# Editing an antibody against a HIT domain protein

An exposed tryptophan and nearby leucines offer an antibody something to grip, but on this target, a HIT domain-containing protein from Alphaproteobacteria, they lie among charged side chains on a helical surface beside an acidic loop. The chemical problem is to cover the nonpolar patch while accommodating polar groups that give up contact with water.

Target sequence: MDRRLLDVSYPVVELETAVVRLWRDFTHPGRALLIPLAEVREIHDLEAEDYFLLMAELRRLSRVLARLYQADKMNLACFGNQVPWLHWHVIPRRRDDAQWPLSVWEELPDPSPVDDEVLAEHAERLHWALLDDDGEMS

Starting antibody Fv: VH: EVQLVESGGGLIQPGGSLRLSCVVSGFTFSRSNMSWIRQAPGKGLEWVSVISSLGSAKYADSVKGRFTISRDSSQNTLYLQMNSLRAEDTAVYYCARLRGQNGAWGQGTLVTVSS VL: DIQMTQSPSPLSASVGDRVTITCQASQDIGEFLNWYQQKPGKAPKLLIHDADKLEAGVPSRFSGSGSGTDFTFTISSLQPEDIATYYCQQDLDPPFTFGGGTKVEIK

Here is the predicted structure of the unmutated complex.
Amino acid sequence: MDRRLLDVSYPVVELETAVVRLWRDFTHPGRALLIPLAEVREIHDLEAEDYFLLMAELRRLSRVLARLYQADKMNLACFGNQVPWLHWHVIPRRRDDAQWPLSVWEELPDPSPVDDEVLAEHAERLHWALLDDDGEMS
Amino acid sequence: EVQLVESGGGLIQPGGSLRLSCVVSGFTFSRSNMSWIRQAPGKGLEWVSVISSLGSAKYADSVKGRFTISRDSSQNTLYLQMNSLRAEDTAVYYCARLRGQNGAWGQGTLVTVSS
Amino acid sequence: DIQMTQSPSPLSASVGDRVTITCQASQDIGEFLNWYQQKPGKAPKLLIHDADKLEAGVPSRFSGSGSGTDFTFTISSLQPEDIATYYCQQDLDPPFTFGGGTKVEIK
Repeated sequence: MDRRLLDVSYPVVELETAVVRLWRDFTHPGRALLIPLAEVREIHDLEAEDYFLLMAELRRLSRVLARLYQADKMNLACFGNQVPWLHWHVIPRRRDDAQWPLSVWEELPDPSPVDDEVLAEHAERLHWALLDDDGEMS
Repeated sequence: EVQLVESGGGLIQPGGSLRLSCVVSGFTFSRSNMSWIRQAPGKGLEWVSVISSLGSAKYADSVKGRFTISRDSSQNTLYLQMNSLRAEDTAVYYCARLRGQNGAWGQGTLVTVSS
Repeated sequence: DIQMTQSPSPLSASVGDRVTITCQASQDIGEFLNWYQQKPGKAPKLLIHDADKLEAGVPSRFSGSGSGTDFTFTISSLQPEDIATYYCQQDLDPPFTFGGGTKVEIK
């Protein structure tokens, strides 16, 4: 896994097809990374079965984060110009956040990092919520 | 339909051990967090332990180090190993799924710890 | 650990009365609050999840409200079959703690 993704994030959980990590800067609390276990560059490089499973995990991550952080909207983004390995940003947005209605990449505010104790607390909440599939179709 | 059936309760002396089982059907056990909750006679509900779908576990301070939660997804069975039992562990023990709109509970199994 | 404080406990009321039970969390739990009904000799039954969402088949006289630290459970018109103990419970973080319970009795 690319060191640059590790440096900006805190571990949460390994799911069936991806790892989830929590963004260290709390400008947008609950911003997370979904990083496929398959080390590929593009979404079309995934085998079809892995793609469908990954999309199910992305959907679940989005739903859980929206609930935990009372999001008004979820932003999902997949770029790769700096870090070429496939990964998603999954970002809870609120109408009162610092950058609404702009994307989080526009007009960057001063950093708002939090210490490891706060990261651990939020990661634990996300970990337990992601592993309880009580709201999905059977 | 959802069913949770506990077993393994009984009368035991202080310091003894019991293993509770909970057989589950009617939902995807392998993708659910599962809890044990207990209720002493005439008292309120006390959360005891939870195990995630991936096997990570948490315990109430009152049982930490003495009780072990585990699961066998191939048999849809949740377990609680109770060691070094004390009189204050006397309770009905419920198996439950607590998260969200599909909270479901078994009928409980009685554990009595008495000399 | 998140502590849950319920009041009143116990409570006596007449058939047809509006009954209100409050629950206070020791820290912000958002809307991660459930309400359970337990009748004597029975397992608890989930009535309300996510603070205000009624479970299927639960009569509309039951309702919940609140967010953050302060939550309210209401029976709009108490019926004889509503004699039970009611518990709040947070499901944000383990330990998934319960309130102390409110035993509702009819005069």

Numbering is sequential along each chain and follows no antibody numbering scheme. All structures and outcomes here are computed predictions, unverified by experiment. Each design is made from and compared with the template, the best design so far.

## Light-chain F32V

Light-chain Phe32, in CDR-L1, rests against target Arg67 and Leu68. What F32V produces is tighter predicted binding, and this design becomes the template.

Valine only grazes those residues, while light-chain Asp50 now packs against Arg67, its salt-bridge partner. Removing the ring may let this charged pair settle together.

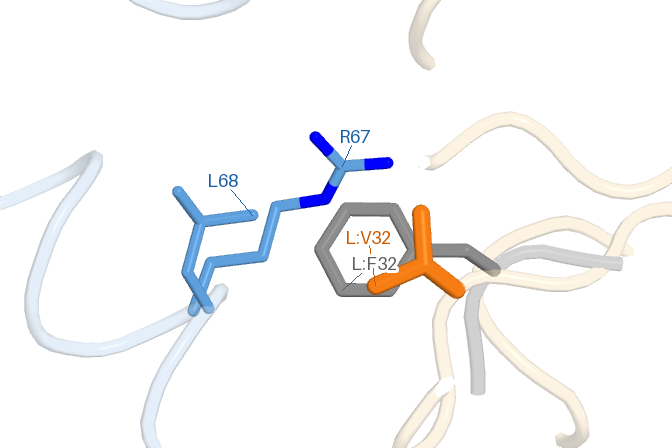
Light-chain F32V beside target Arg67 and Leu68, with the old side chain gray, the new one orange and target residues blue. Each close-up shows one of several predicted models, with close polar atoms joined by dashes; the text goes by what most predictions agree on, which may be fewer bonds.

## Heavy-chain S32A + light-chain G30S + E31K + D91E

Heavy-chain Ser32 skims target Asp132 and Asp133. Light-chain Gly30 lies at the edge of target Gln70, Glu31 packs against it, and Asp91 forms a salt bridge with target Arg67. The modelled interface after these edits is plausibly more stable, so all four are carried forward.

Ser30 hydrogen-bonds to Gln70 and the target Leu68 backbone, while Ala32, Lys31 and Glu91 make only glancing contact. The new hydroxyl is an attractive explanation, but its contribution is not isolated.

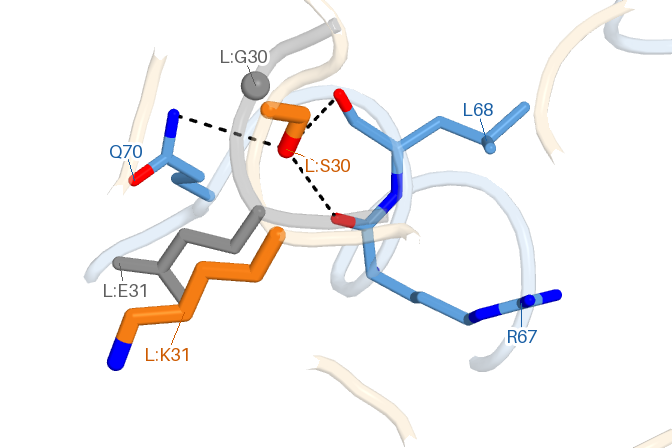
Light-chain G30S + E31K with target Arg67, Leu68 and Gln70.

## Heavy-chain R99Y

Heavy-chain Arg99, in CDR-H3, packs against target Asp132 and forms a salt bridge with Asp134, although it also lies near the positive Arg67. With R99Y, predicted association is strongly disfavored relative to the template, which is retained.

Tyrosine packs against Arg67 and Asp132 but loses Asp134. Pairing with the acidic loop apparently matters more than relieving repulsion from Arg67.

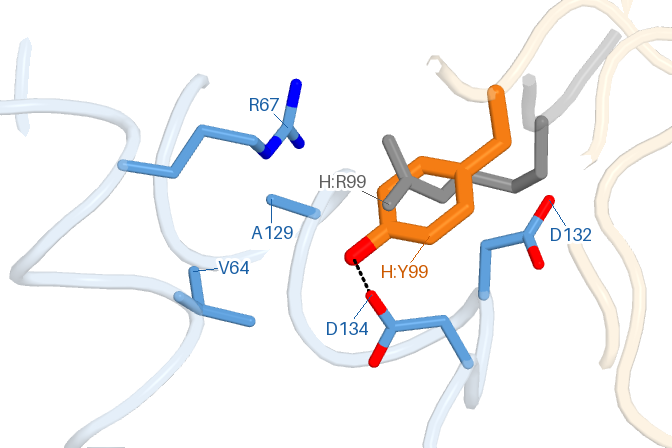
Heavy-chain R99Y with target Val64, Arg67, Ala129, Asp132 and Asp134.

## Heavy-chain A32L + I51P + light-chain L92N

Heavy-chain Ala32 brushes target Leu131 and Asp132, and Ile51 brushes Trp128. Light-chain Leu92 packs against target Arg125. These edits give much weaker predicted binding and are discarded.

The antibody cannot be placed reliably, so its new contacts are unknown. Proline might distort CDR-H2, leucine might crowd its surroundings, or asparagine might pack poorly against the arginine's hydrocarbon stem.

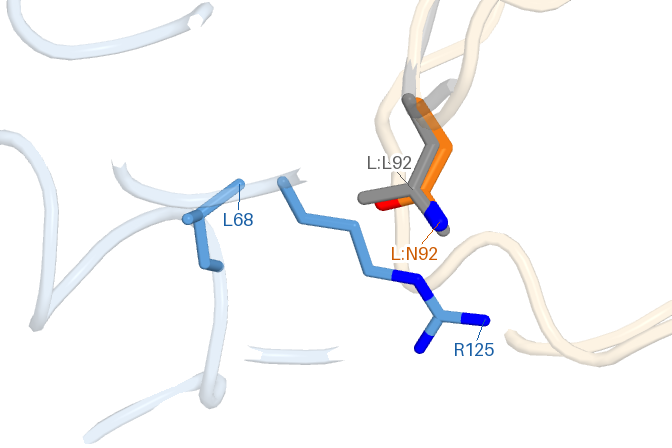
Light-chain L92N, laid onto the template's pose, with target Leu68 and Arg125.

## Heavy-chain R99E + light-chain Q27E + S30N

Heavy-chain Arg99 pairs with target Asp134. Light-chain Gln27 just reaches target Arg125, and Ser30 hydrogen-bonds to target Leu68 and Gln70. The computed interface after these edits is plausibly far less stable, and the template stands.

No dependable binding geometry emerges. Glutamate at position 99 would put negative charge beside the target's aspartates, a likely penalty, although the light-chain edits may also contribute.

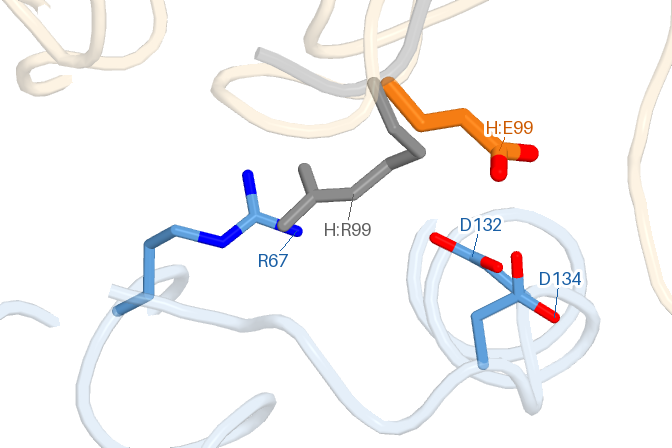
Heavy-chain R99E with target Arg67, Asp132 and Asp134.

## Light-chain D50Q

Light-chain Asp50, in CDR-L2, packs against target Arg67 and forms a salt bridge with it. For the antibody carrying D50Q, association is predicted to be much less favorable, and the edit is dropped.

This single edit leaves the antibody's position uncertain. Glutamine is longer and neutral, which suggests that Arg67 needs the charge of aspartate, its compact shape, or both.

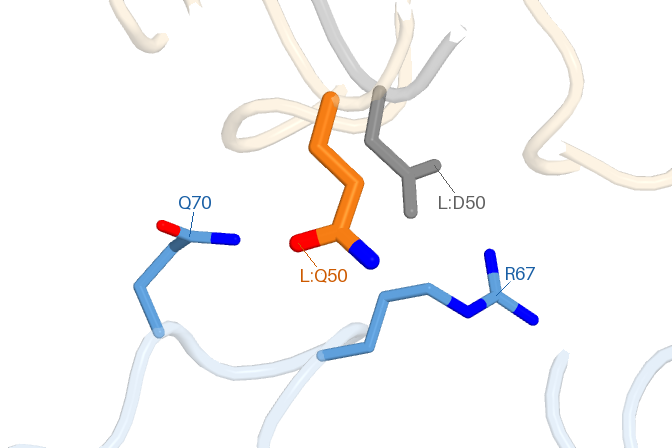
Light-chain D50Q with target Arg67 and Gln70.

## Heavy-chain N33Y + S52W + light-chain D50M + D93Y

Heavy-chain Asn33 and Ser52 pack against target Trp128 and Leu131, and Asn33 hydrogen-bonds to the Trp128 backbone. Light-chain Asp50 and Asp93 pair with target Arg67 and Arg125, respectively. The expected result of these edits is far weaker binding, so none is kept.

The model finds no convincing arrangement. Large rings may not fit where small polar residues already meet the nonpolar patch, and both salt bridges are forfeited too. These possible causes cannot be separated.

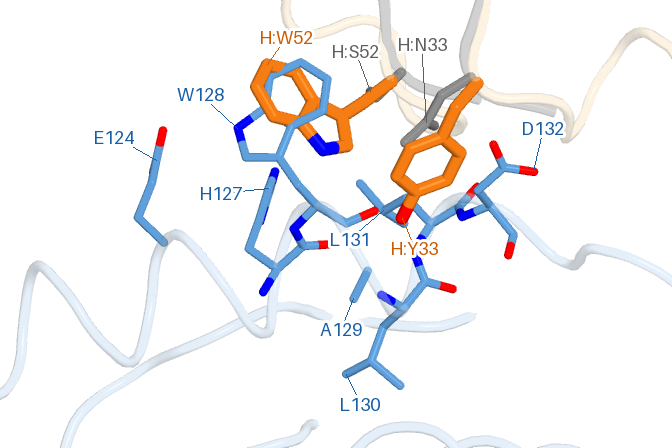
Heavy-chain N33Y + S52W, laid onto the template's pose, with target Glu124 and His127 through Asp132.

## Light-chain D93K

Light-chain Asp93, in CDR-L3, forms a salt bridge with target Arg125; in the starting design it also lay near the negative Glu121. After D93K, the predicted interface is plausibly more stable, making this the new template.

Lysine gives up Arg125 and forms salt bridges with target Glu121 and Glu124. Its long, positive side chain seems better matched to this acidic stretch of helix. An existing salt bridge need not be the best one available.

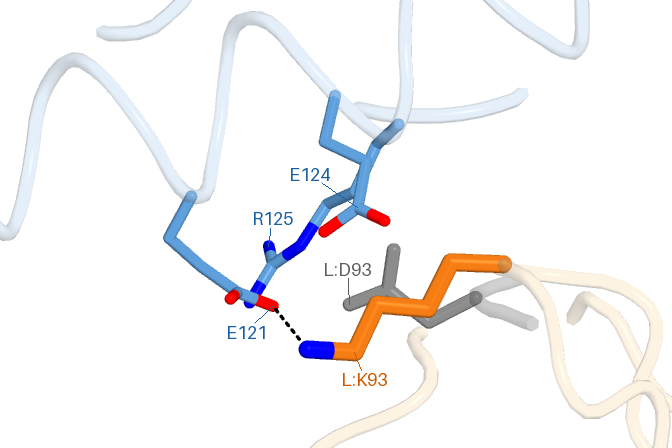
Light-chain D93K with target Glu121, Glu124 and Arg125.

## Heavy-chain T28V + light-chain K31W + D50E + P94I

Heavy-chain Thr28 hydrogen-bonds to target Glu136. Light-chain Lys31 lies against target Gln70, Asp50 pairs with Arg67, and Pro94 rests on Trp128. With these edits, modelled association is heavily disfavored, and the template is unchanged.

No trustworthy complex is obtained. Valine lacks threonine's hydroxyl, tryptophan adds bulk, and replacing proline may loosen CDR-L3. Glutamate preserves the charge at position 50, but with the other edits present, its suitability remains unknown.

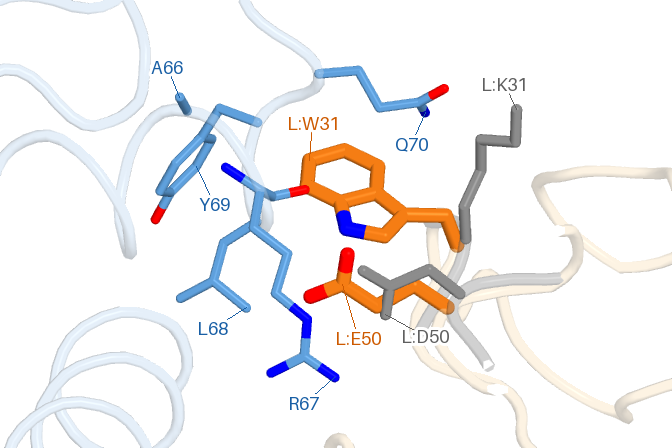
Light-chain K31W + D50E, laid onto the template's pose, with target Ala66 through Gln70.

## Heavy-chain S52N + S53R + N102R

Heavy-chain Ser52 packs against target Trp128 and Leu131, Ser53 hydrogen-bonds to the Leu131 backbone, and Asn102 touches target Asp134. Together these edits produce much weaker predicted binding and are set aside.

Asn52 keeps its packing partners and Arg102 meets target Glu136, but Arg53 lies against Leu131 without the hydrogen bond. Heavy-chain Arg99 also loses its salt bridge with Asp134 and a hydrogen bond to the target Ala129 backbone, suggesting that the disturbance spreads.

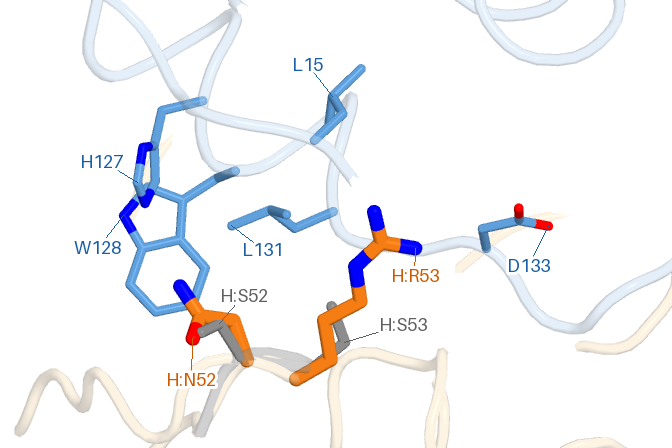
Heavy-chain S52N + S53R with target Leu15, His127, Trp128, Leu131 and Asp133.

## Heavy-chain S53R

Here only heavy-chain Ser53, the CDR-H2 hydrogen-bond partner of the target Leu131 backbone, changes. The computed interface after S53R is plausibly far less stable, so serine stays.

The antibody has no well-defined placement. Arginine probably cannot reproduce the close approach of a small hydroxyl, and this edit alone could account for the preceding design's decline.

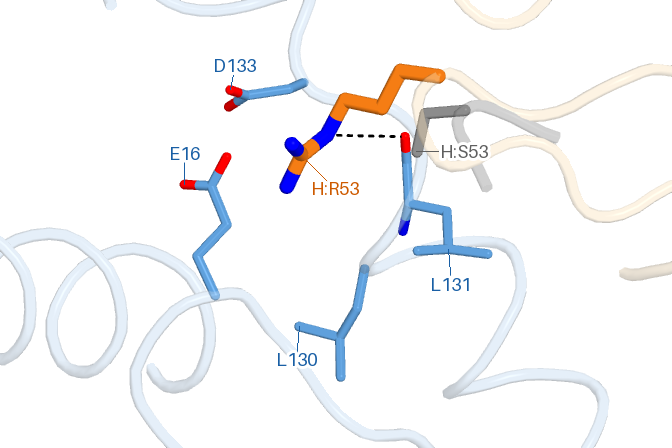
Heavy-chain S53R with target Glu16, Leu130, Leu131 and Asp133.

## Heavy-chain V50I + R99K + light-chain Q27D

Heavy-chain Val50 packs against target Trp128, while Arg99 bonds to the target Ala129 and Asp132 backbones and pairs with Asp134. Light-chain Gln27 hydrogen-bonds to target Glu121 in this template. For the edited antibody, predicted association is disfavored, and the template holds.

Ile50 still meets Trp128, but Asp27 has no steady partner. Lys99 retains only Asp132, although heavy-chain Asn102 gains a hydrogen bond to Asp134. Arginine's branched head may link groups that lysine cannot, though the loss at position 27 could matter too.

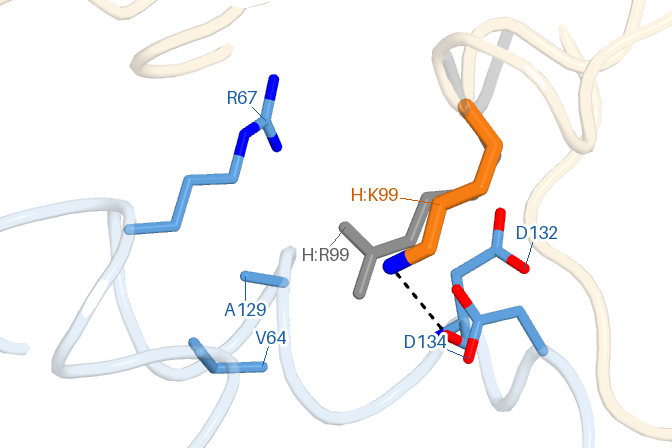
Heavy-chain R99K with target Val64, Arg67, Ala129, Asp132 and Asp134.

## Heavy-chain N102R

Heavy-chain Asn102, in CDR-H3, packs against target Asp134. N102R alone leaves predicted binding essentially unaltered and is not adopted.

Arginine keeps that packing and hydrogen-bonds to the backbones of target Asp134 and Glu136. The added bonds bring no clear benefit, perhaps because ordering a flexible side chain and loop offsets them.

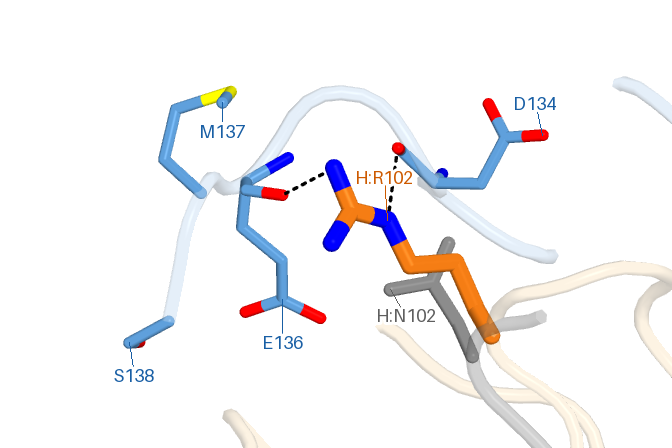
Heavy-chain N102R with target Asp134, Glu136, Met137 and Ser138.

## Heavy-chain L54K + S56E + light-chain L92I

Heavy-chain Leu54 packs against target Leu131, and Ser56 only skims target His127 and Trp128. Light-chain Leu92 rests on target Arg125. The modelled interface after these edits is plausibly more stable, and all three enter the template.

Lys54 keeps Leu131 and hydrogen-bonds to the target Glu14 backbone. Glu56 hydrogen-bonds to His127 and packs against it and Trp128. Ile92 keeps Arg125, which also gains contacts with light-chain Gln27, Asp28 and Lys93. Long side chains with polar tips may suit the patch's rim, but no edit can be credited individually.

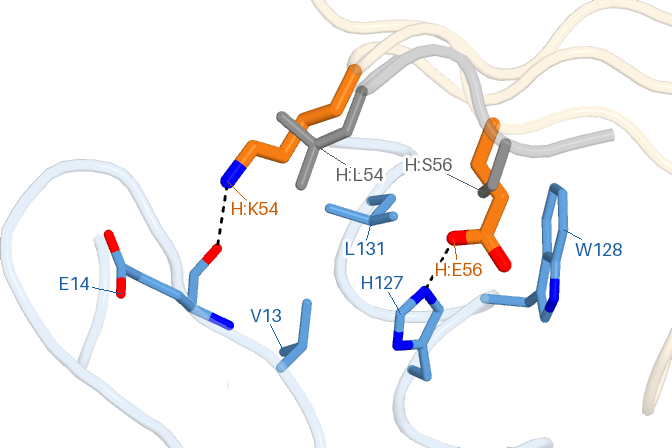
Heavy-chain L54K + S56E with target Val13, Glu14, His127, Trp128 and Leu131.

## The resulting antibody

This last design is the best overall, with a confidently modelled interface and predicted binding far better than at the start. It carries heavy-chain S32A + L54K + S56E and light-chain G30S + E31K + F32V + D91E + L92I + D93K.

Final sequence: VH: EVQLVESGGGLIQPGGSLRLSCVVSGFTFSRANMSWIRQAPGKGLEWVSVISSKGEAKYADSVKGRFTISRDSSQNTLYLQMNSLRAEDTAVYYCARLRGQNGAWGQGTLVTVSS VL: DIQMTQSPSPLSASVGDRVTITCQASQDISKVLNWYQQKPGKAPKLLIHDADKLEAGVPSRFSGSGSGTDFTFTISSLQPEDIATYYCQQEIKPPFTFGGGTKVEIK

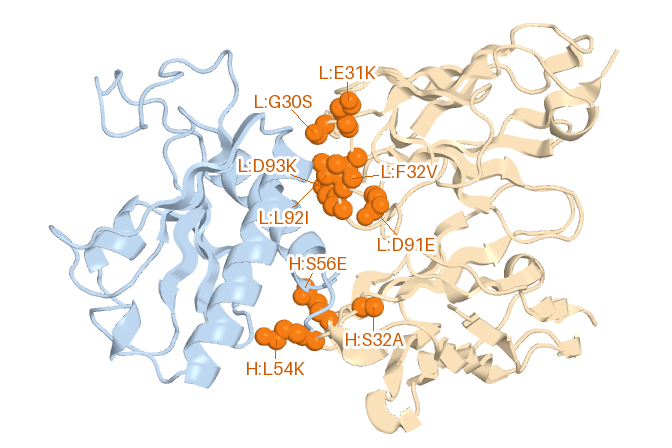
The final complex, with the target pale blue, the antibody pale orange and side chains that differ from the start as orange spheres.

## What this target wants

Around target Trp128 and Leu131, the predictions favor compact residues: heavy-chain Asn33, Val50, Ser52 and Ser53, and light-chain Pro94. Of these, only Ser53 is tested alone. Heavy-chain Lys54 and Glu56, adopted within a group, supply longer polar side chains at the rim.

The favored charges follow the local surface. Heavy-chain Arg99 serves the acidic loop around target Asp134, and light-chain Lys93 serves target Glu121 and Glu124. Light-chain Asp50 pairs with target Arg67, as does Glu91 in the final complex. Nearby, valine is preferred to phenylalanine at light-chain position 32, and light-chain Ser30 offers a hydroxyl to target Gln70.

The predictions argue against replacing heavy-chain Arg99 or light-chain Asp50, putting a long side chain at heavy-chain position 53, and assuming that extra bulk or hydrogen bonds will strengthen binding.